Reshaping a nanobody against a cyanovirin-N domain protein

The target, a cyanovirin-N domain-containing protein from Ceratobasidium theobromae: MHFTSFLTLVGASLFAASGVQAANFGSTCSNIYLSGTTLTATCTKVKGSPTTTSLDLNNCIINNQGIPLCKVGGNFAASCSGCYLDSSVYTQMWCTCNGGVGPHSASIVLNNCVSNLDGVLSCP

The starting binder, a nanobody: QVQLQESGGGLVQAGGSLRLSCAASGNIEGIYDMGWYRQAPGKEREFVAAISWSGRAIYADSVKGRFTISRDNAKNTVYLQMNSLKPEDTAVYYCASNSYLYWGQGTQVTVSS

Here is the predicted structure of the unmutated complex.
């Protein structure tokens, strides 16, 4: 795997510009799935067994004129619908979002918005 | 990469107070959540408190009402105000960030009876 240097910064931007160094719940959580706007995962704690935790992504995401962005209390589902997780990049969420020119497909990398705080999913 | 450096530990009598700091340096644009964990000799490291970028805090039950976590995002620093300290609070306190991706080296807190 030529992109094996999880620690090197040189030439690292192999994933789009999305930050592997952001909130980063994806590195410490498994069994990640989406039901409506609720994200559920099994997340590690420093002490004890992993716990299943859920987070309403309306608390974490805004629809900025058709572009989903991380924003506390953004209530993105007022104008986005049909959300699902990408089958290959399991922290990427796709939705149909209304912008200034009608609905279109849009995505956001949840790993940039969602943290694991000792077994609890949390917004930025 | 990000480096986390704790400070403010020391020896204090029971009932006293200490304030810990954790300063982040390096590629700090990627720092979001920050938190405090502690490890007493012979015990597992345990959660103390965490705070999101926007300031939402959570606490372990054993410290609620006595400890307050806060952050100054302009300084990329998180604080732990520890009041009403008890001997059982004696531990090395570690700062962590971004879902445990980054850890500091720890600062010793010793609470004498």
């Amino acid at each position: 795997m030529h992109f094996t240097s999880f620690l090197t910064l040189v030439g690292a931007s192999l994933f789009a510009a999305s930050g592997v160094q952001a909130a980063n719940f994806g590195s410490t959580c498994s069994n990640i799935y989406l039901s409506g706007t609720t994200l559920t995962a099994t997340c590690t704690k420093v002490k004890g067994s992993p716990t299943t935790t859920s987070l309403d992504l309306n608390n974490c995401i805004i629809n900025n004129q058709g572009i989903p962005l991380c924003k506390v209390g953004g209530n993105f589902a007022a104008s986005c619908s049909g959300c699902y997780l990408d089958s290959s990049v399991y922290t990427q969420m796709w939705c149909t979002c209304n912008g200034g020119v009608g609905p279109h497909s849009a995505s956001i990398v949840l790993n940039n918005c969602v943290s694991n705080l000792d077994g609890v999913l949390s917004c930025p | 990469q990000v480096q986390l450096q704790e400070s403010g530990g020391g020896l204090v009598q029971a009932g006293g107070s200490l304030r810990l700091s954790c300063a982040a340096s390096g590629n700090i644009e990627g720092i979001y959540d920050m938190g405090w964990y502690r490890q007493a000799p012979g015990k597992e490291r345990e959660f103390v408190a965490a705070i999101s970028w926007s300031g939402r805090a959570i606490y372990a039950d054993s410290v609620k009402g006595r400890f307050t976590i806060s952050r100054d995002n302009a300084k990329n620093t998180v604080y732990l105000q520890m009041n009403s300290l008890k001997p059982e609070d004696t531990a090395v306190y570690y700062c962590a960030s971004n879902s445990y991706l980054y850890w500091g080296q720890g600062t010793q807190v010793t609470v004498s009876s």

The nanobody sat across the target's loops around Ala23 and Val46, the strand from Ser115 to Leu117, neighboring Asp118 and the C-terminal Pro124. Structures, and whether a change strengthened, weakened or preserved binding, were computed rather than measured. Each mutant was built on and compared with the template, the best design up to that point. Nanobody numbering is sequential.

1. The first mutant had leucine in place of Trp53, a CDR2 residue that rested against the target's Pro124. It was predicted to underperform the template by a wide margin. No reliable pose emerged, perhaps because leucine lacks the flat aromatic face that suits a proline ring.

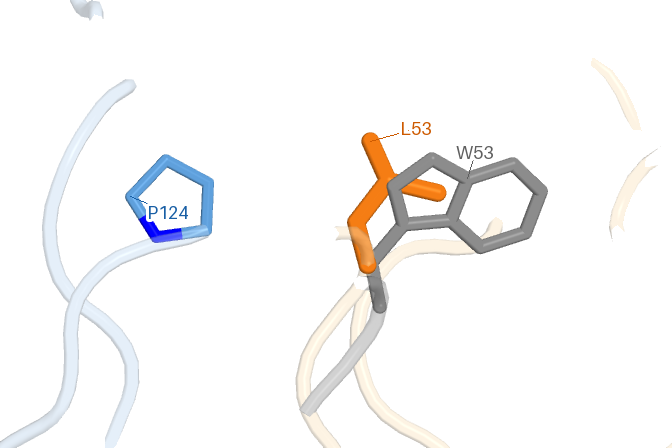
Leucine in place of Trp53 near Pro124, with the old side chain gray, the new one orange and target residues blue. Here and below, any dashes link polar atoms that lie close in one sampled model; the discussion ignores those that don't recur across predictions.

2. Tyrosine went in place of CDR2's Arg56, which hydrogen-bonded to the target's Ser122. The modelled binding was looser than the template's. The complex could not be placed with confidence; a stiff ring may have been unable to follow arginine's flexible reach.

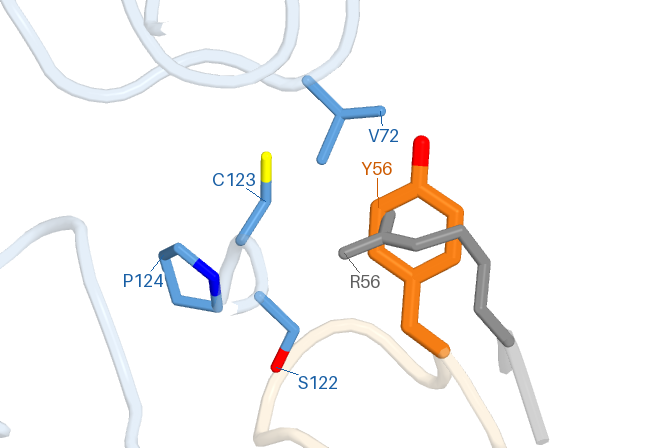
Tyrosine in place of Arg56, with the target's Val72, Ser122, Cys123 and Pro124.

3. In CDR3, threonine was put in place of Leu101, which only grazed the target's Asn24. Predicted binding went up, and this became the template. Thr101 hydrogen-bonded to Asn24, suggesting that a polar side chain suited that amide better. The binder's Asn27 also met the target's Gln21, although its Tyr100 lost a hydrogen bond to Asp118.

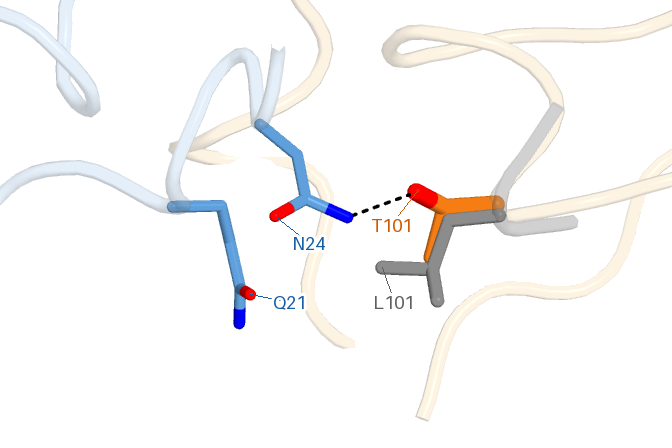
Threonine in place of Leu101, with the target's Gln21 and Asn24.

4. CDR1's Glu29 had no consistent contact with the target. With leucine in its place, computed binding was weakened. The pose became uncertain, and no lost contact explained why. An acidic side chain may simply have suited this spot better than a greasy one.

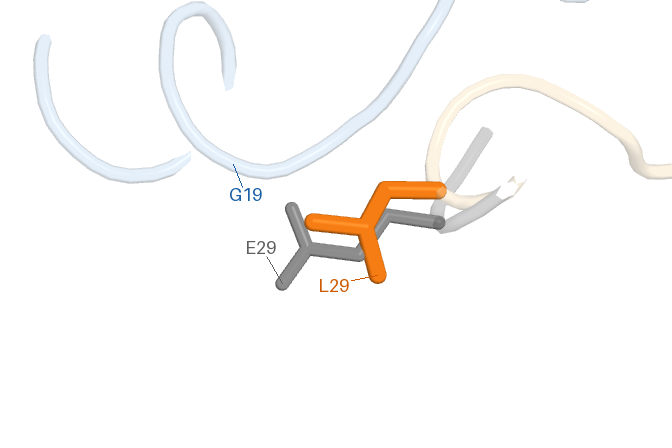
Leucine in place of Glu29, laid onto the template's pose, with the target's Gly19.

5. Arginine was tried in place of Ser52, a CDR2 residue that brushed the target's Ser122, Cys123 and Pro124. This mutant was predicted to be a much weaker binder. It found no convincing pose, probably because the space beside the target's tail was too tight for a long side chain.

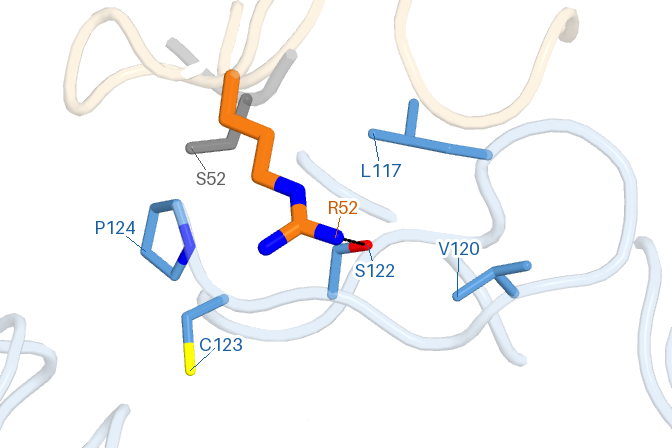
Arginine in place of Ser52, with the target's Leu117, Val120, Ser122, Cys123 and Pro124.

6. Serine in place of Thr101 removed a methyl group from the residue that hydrogen-bonded to the target's Asn24. The mutant fell short of the template in the prediction. Ser101 lost that bond and only skimmed the target's Ser27 and Thr28, while the binder's Tyr100 rearranged its hydrogen bonds. Threonine's branch may have kept the hydroxyl aimed at Asn24.

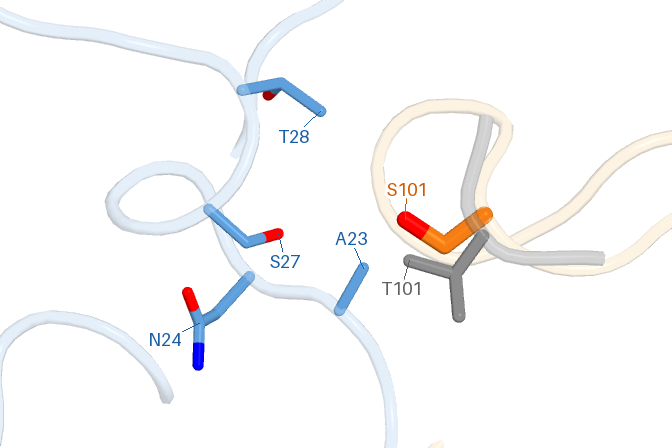
Serine in place of Thr101, with the target's Ala23, Asn24, Ser27 and Thr28.

7. Glycine went in place of CDR1's Tyr32, which lay against the target's Ala23. A looser complex was predicted. Gly32 hardly reached Gln21 and Ala22, the pose shifted, and the binder's Asn98 and Ser99 lost hydrogen bonds to the backbone of Ala22 and Ala23. The ring seemed to brace the neighboring CDR3 contacts.

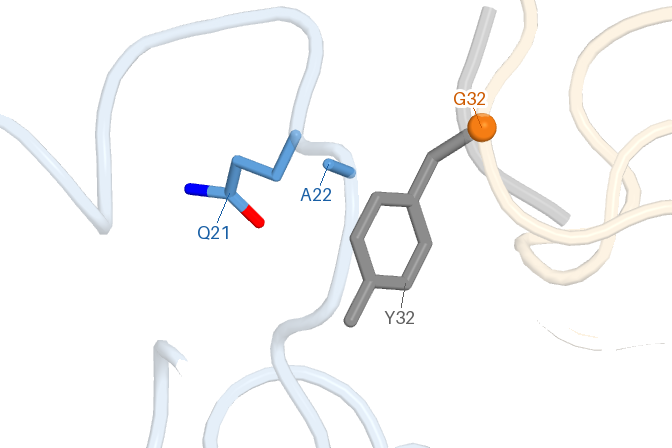
Glycine in place of Tyr32, the template laid onto the new pose, with the target's Gln21 and Ala22.

8. Valine was put in place of CDR3's Asn98, which hydrogen-bonded to the backbone of the target's Ala22 and touched Ala23. Computed binding dropped sharply. No dependable pose remained, plausibly because valine's side chain cannot hydrogen-bond to that backbone.

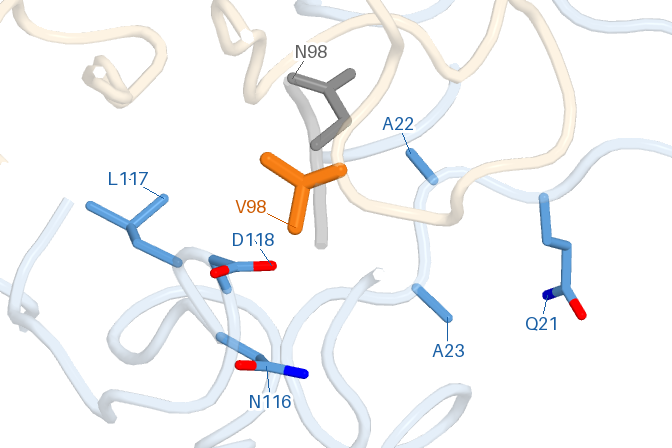
Valine in place of Asn98, with the target's Gln21 to Ala23 and Asn116 to Asp118.

9. CDR1's Gly30 made only glancing contact with the target's Gln21. With arginine in its place, predicted binding improved, and the mutant became the template. The backbones of the binder's Asn27, Glu29 and Arg30 now hydrogen-bonded to Gln21, and framework Val2 packed against it. Since the new bonds came from the main chain, replacing flexible glycine may have mattered more than adding charge.

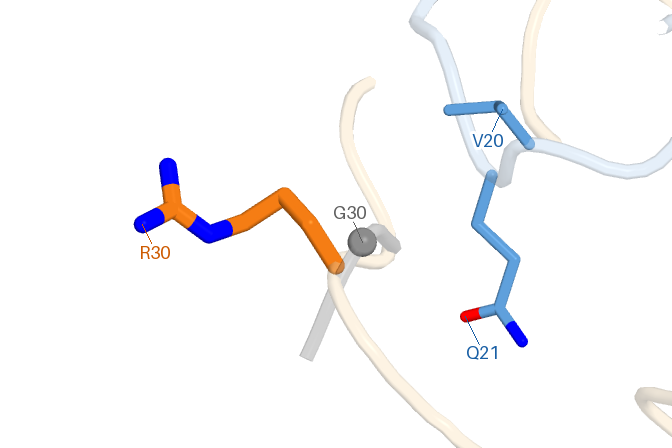
Arginine in place of Gly30, with the target's Val20 and Gln21.

10. Glutamine was tried in place of Tyr32, which by now touched the target's Ala22, Ala23, Cys113 and Pro124 and hydrogen-bonded to the backbone of Asn112. The model made this a far weaker binder. Its pose was unresolved. Glutamine can hydrogen-bond, but like glycine it presumably could not fill this largely nonpolar patch as a ring did.

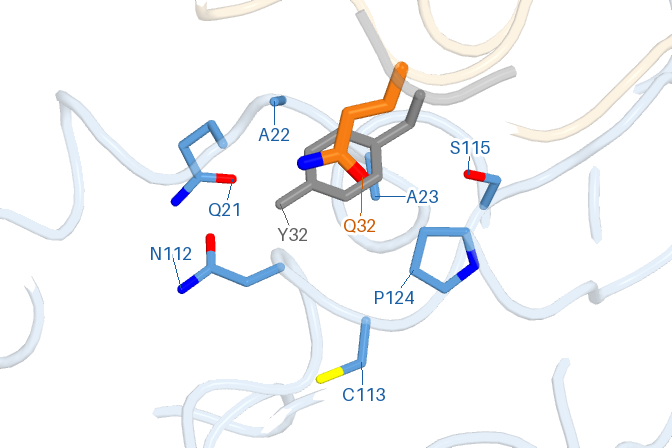
Glutamine in place of Tyr32, with target residues including Ala22, Ala23, Asn112, Cys113 and Pro124.

11. Aspartate went in place of Glu29, which now packed against the target's Gln21 and hydrogen-bonded to it through the backbone. The mutant roughly matched the template in predicted binding and was not kept. Asp29 preserved those contacts, so the acid's length apparently mattered little.

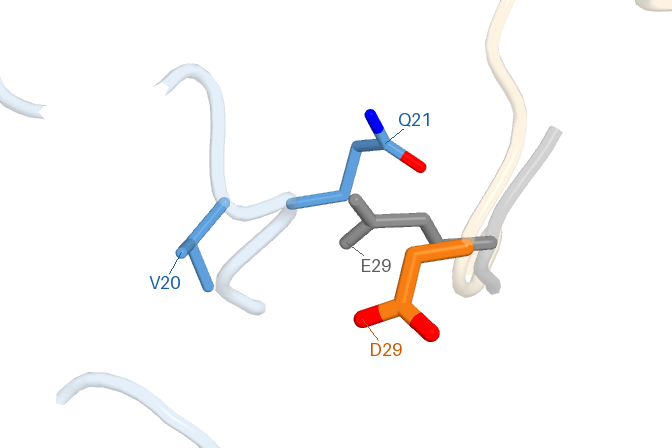
Aspartate in place of Glu29, with the target's Val20 and Gln21.

12. Phenylalanine was put in place of Ser52, still in light contact with the target's Ser122, Cys123 and Pro124. Binding was expected to be looser than the template's. Phe52 pressed against those residues plus Ser115 and Leu117, but the pose moved and the binder's Val2, Asn27 and Glu29 let go of Gln21. As with arginine, bulk here seemed to displace the nanobody.

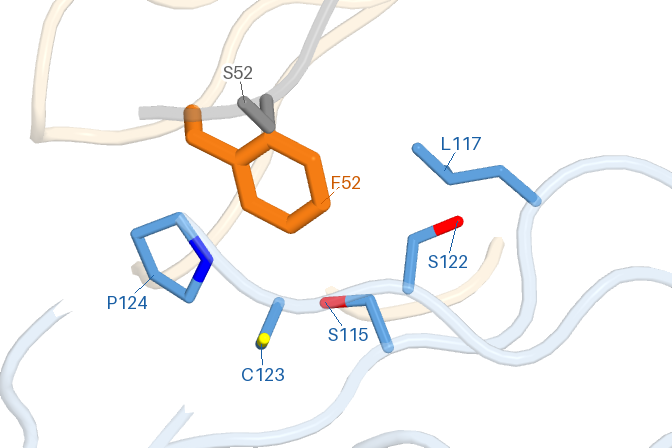
Phenylalanine in place of Ser52, with the target's Ser115, Leu117, Ser122, Cys123 and Pro124.

13. Glutamate went in place of CDR3's Tyr100, which touched the target's Thr28 and Val46 and hydrogen-bonded to Asp118 and the backbone of Thr44. Predicted binding fell steeply. No trustworthy pose was found, and repulsion between the new carboxylate and Asp118 was a likely cause.

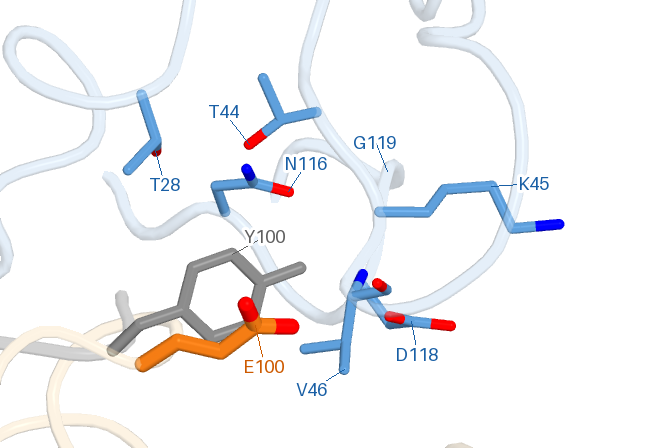
Glutamate in place of Tyr100, laid onto the template's pose, with target residues including Thr28, Thr44, Val46 and Asp118.

14. CDR2's Ser54 hydrogen-bonded to the backbone of the target's Pro124. With lysine in its place, modelled binding was greatly weakened. Lys54 merely leaned on the proline, the pose shifted, and contacts with the target's Gln21 were lost despite new hydrogen bonds elsewhere. Lysine was probably too long to reproduce serine's close bond.

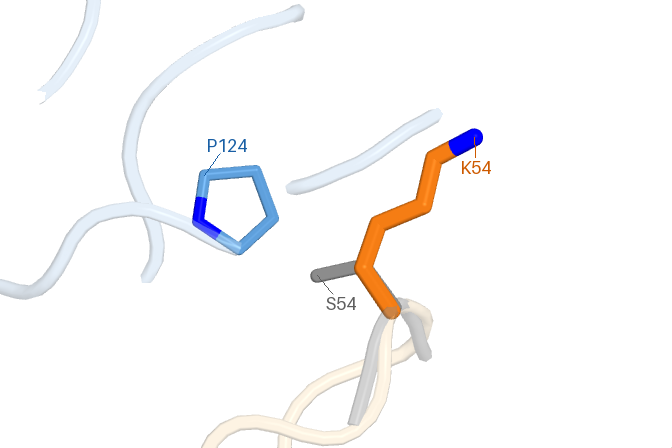
Lysine in place of Ser54, the template laid onto the new pose, with the target's Pro124.

15. Aspartate was tried in place of CDR3's Ser99, which hydrogen-bonded to the backbone of the target's Ala23 and Asn116. The result was a much weaker binder by prediction. Asp99 scarcely touched the target's Asn24, Ser27 and Thr28, and the nanobody moved, losing contacts with Gln21. A charged carboxylate, unable to donate hydrogen bonds, likely fitted poorly where a small hydroxyl had sat.

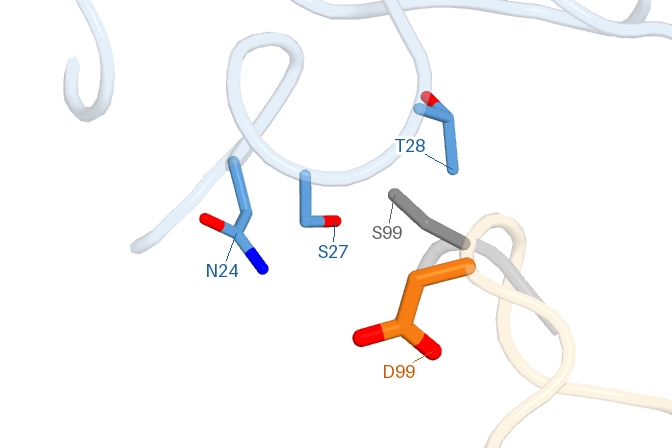
Aspartate in place of Ser99, the template laid onto the new pose, with the target's Asn24, Ser27 and Thr28.

16. Arginine went in place of Tyr100, whose target partners were Thr28, Thr44, Val46 and Asp118. This mutant was predicted to outperform the template and replaced it. Arg100 formed a salt bridge with Asp118, hydrogen-bonded to Thr44's side chain and backbone, and packed against Lys45. The binder's Trp103 lost touch with Val46. Taken with the glutamate mutant, this suggested a preference for positive charge beside Asp118.

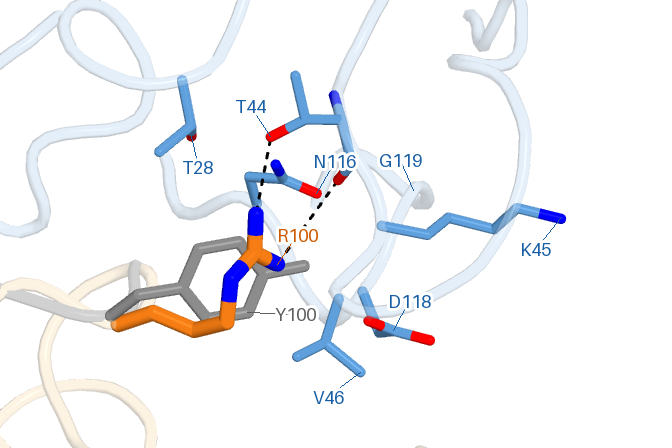
Arginine in place of Tyr100, with target residues including Thr44, Lys45, Val46 and Asp118.

17. Aspartate in place of Glu29, which still contacted the target's Gln21, was tried on the new template. Predicted binding was on par, and glutamate stayed. Asp29 again kept the packing and the backbone hydrogen bond, so the two acids looked interchangeable.

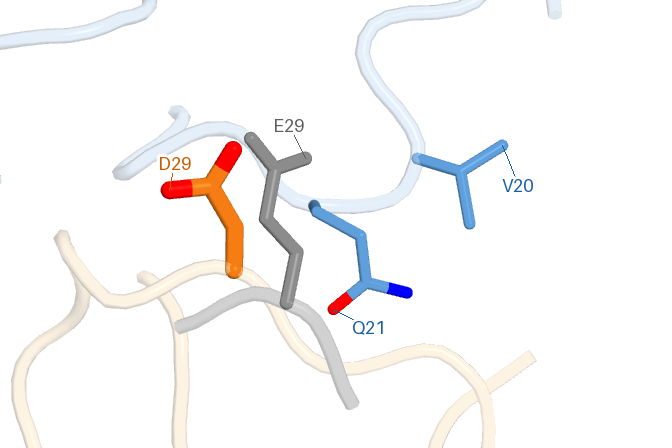
Aspartate in place of Glu29, with the target's Val20 and Gln21.

18. Glutamate was put in place of CDR2's Ile58, which rested on the target's Leu117. Computed binding stayed about flat, and the substitution was not carried forward. Glu58 touched Leu117 and Val120, perhaps packing with its hydrocarbon stem while its charge faced solvent.

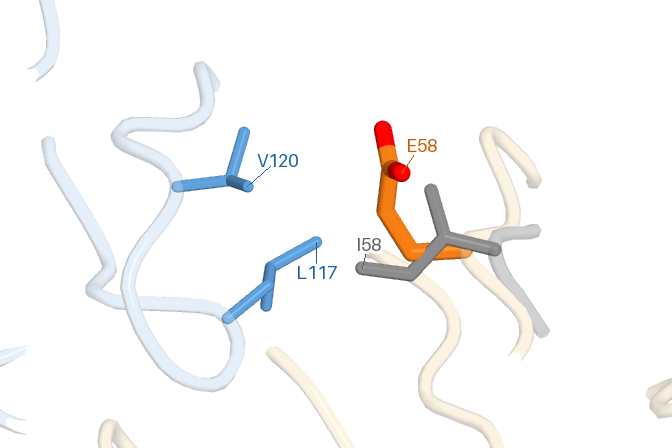
Glutamate in place of Ile58, with the target's Leu117 and Val120.

The best design overall was mutant 16, with arginine in place of Gly30, arginine in place of Tyr100 and threonine in place of Leu101. It was predicted to bind far better than the starting nanobody, with a confidently modelled interface.

Its sequence: QVQLQESGGGLVQAGGSLRLSCAASGNIERIYDMGWYRQAPGKEREFVAAISWSGRAIYADSVKGRFTISRDNAKNTVYLQMNSLKPEDTAVYYCASNSRTYWGQGTQVTVSS

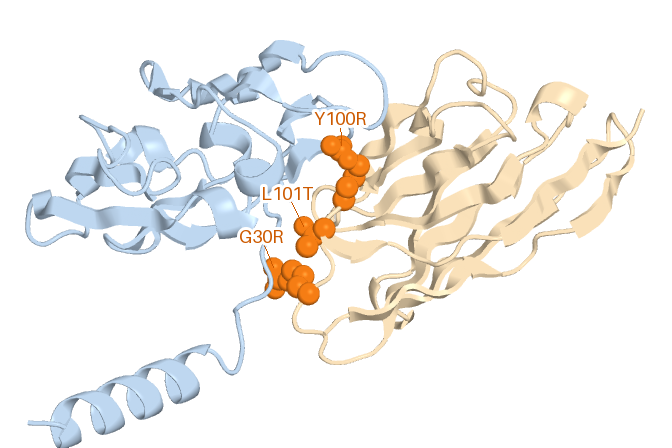
The final complex, with the target pale blue, the binder pale orange and the substituted side chains as orange spheres.

For this target, the predictions favored a polar CDR3: Asn98 and Ser99 bonding to the target's backbone, Thr101 to its Asn24, and Arg100 pairing with its Asp118. In CDR1 they favored an aromatic ring at 32 over the target's Ala22, Ala23 and Pro124, and a backbone that gripped Gln21, with arginine at 30 and either acid at 29. Near the target's tail, CDR2 did best with small serines at 52 and 54, tryptophan at 53 and arginine at 56, while 58 tolerated glutamate. The binder's Asp33 against Ser115, and its framework against Val46, Lys47 and Asp118, also contributed contacts but went untested.

The predictions argued against acids at 99 or 100, bulk at 52 or 54, nonpolar replacements at 29 or 98, and losing the rings at 32 or 53. New local contacts did not pay when they came with a shifted pose that loosened the hold on the target's Gln21.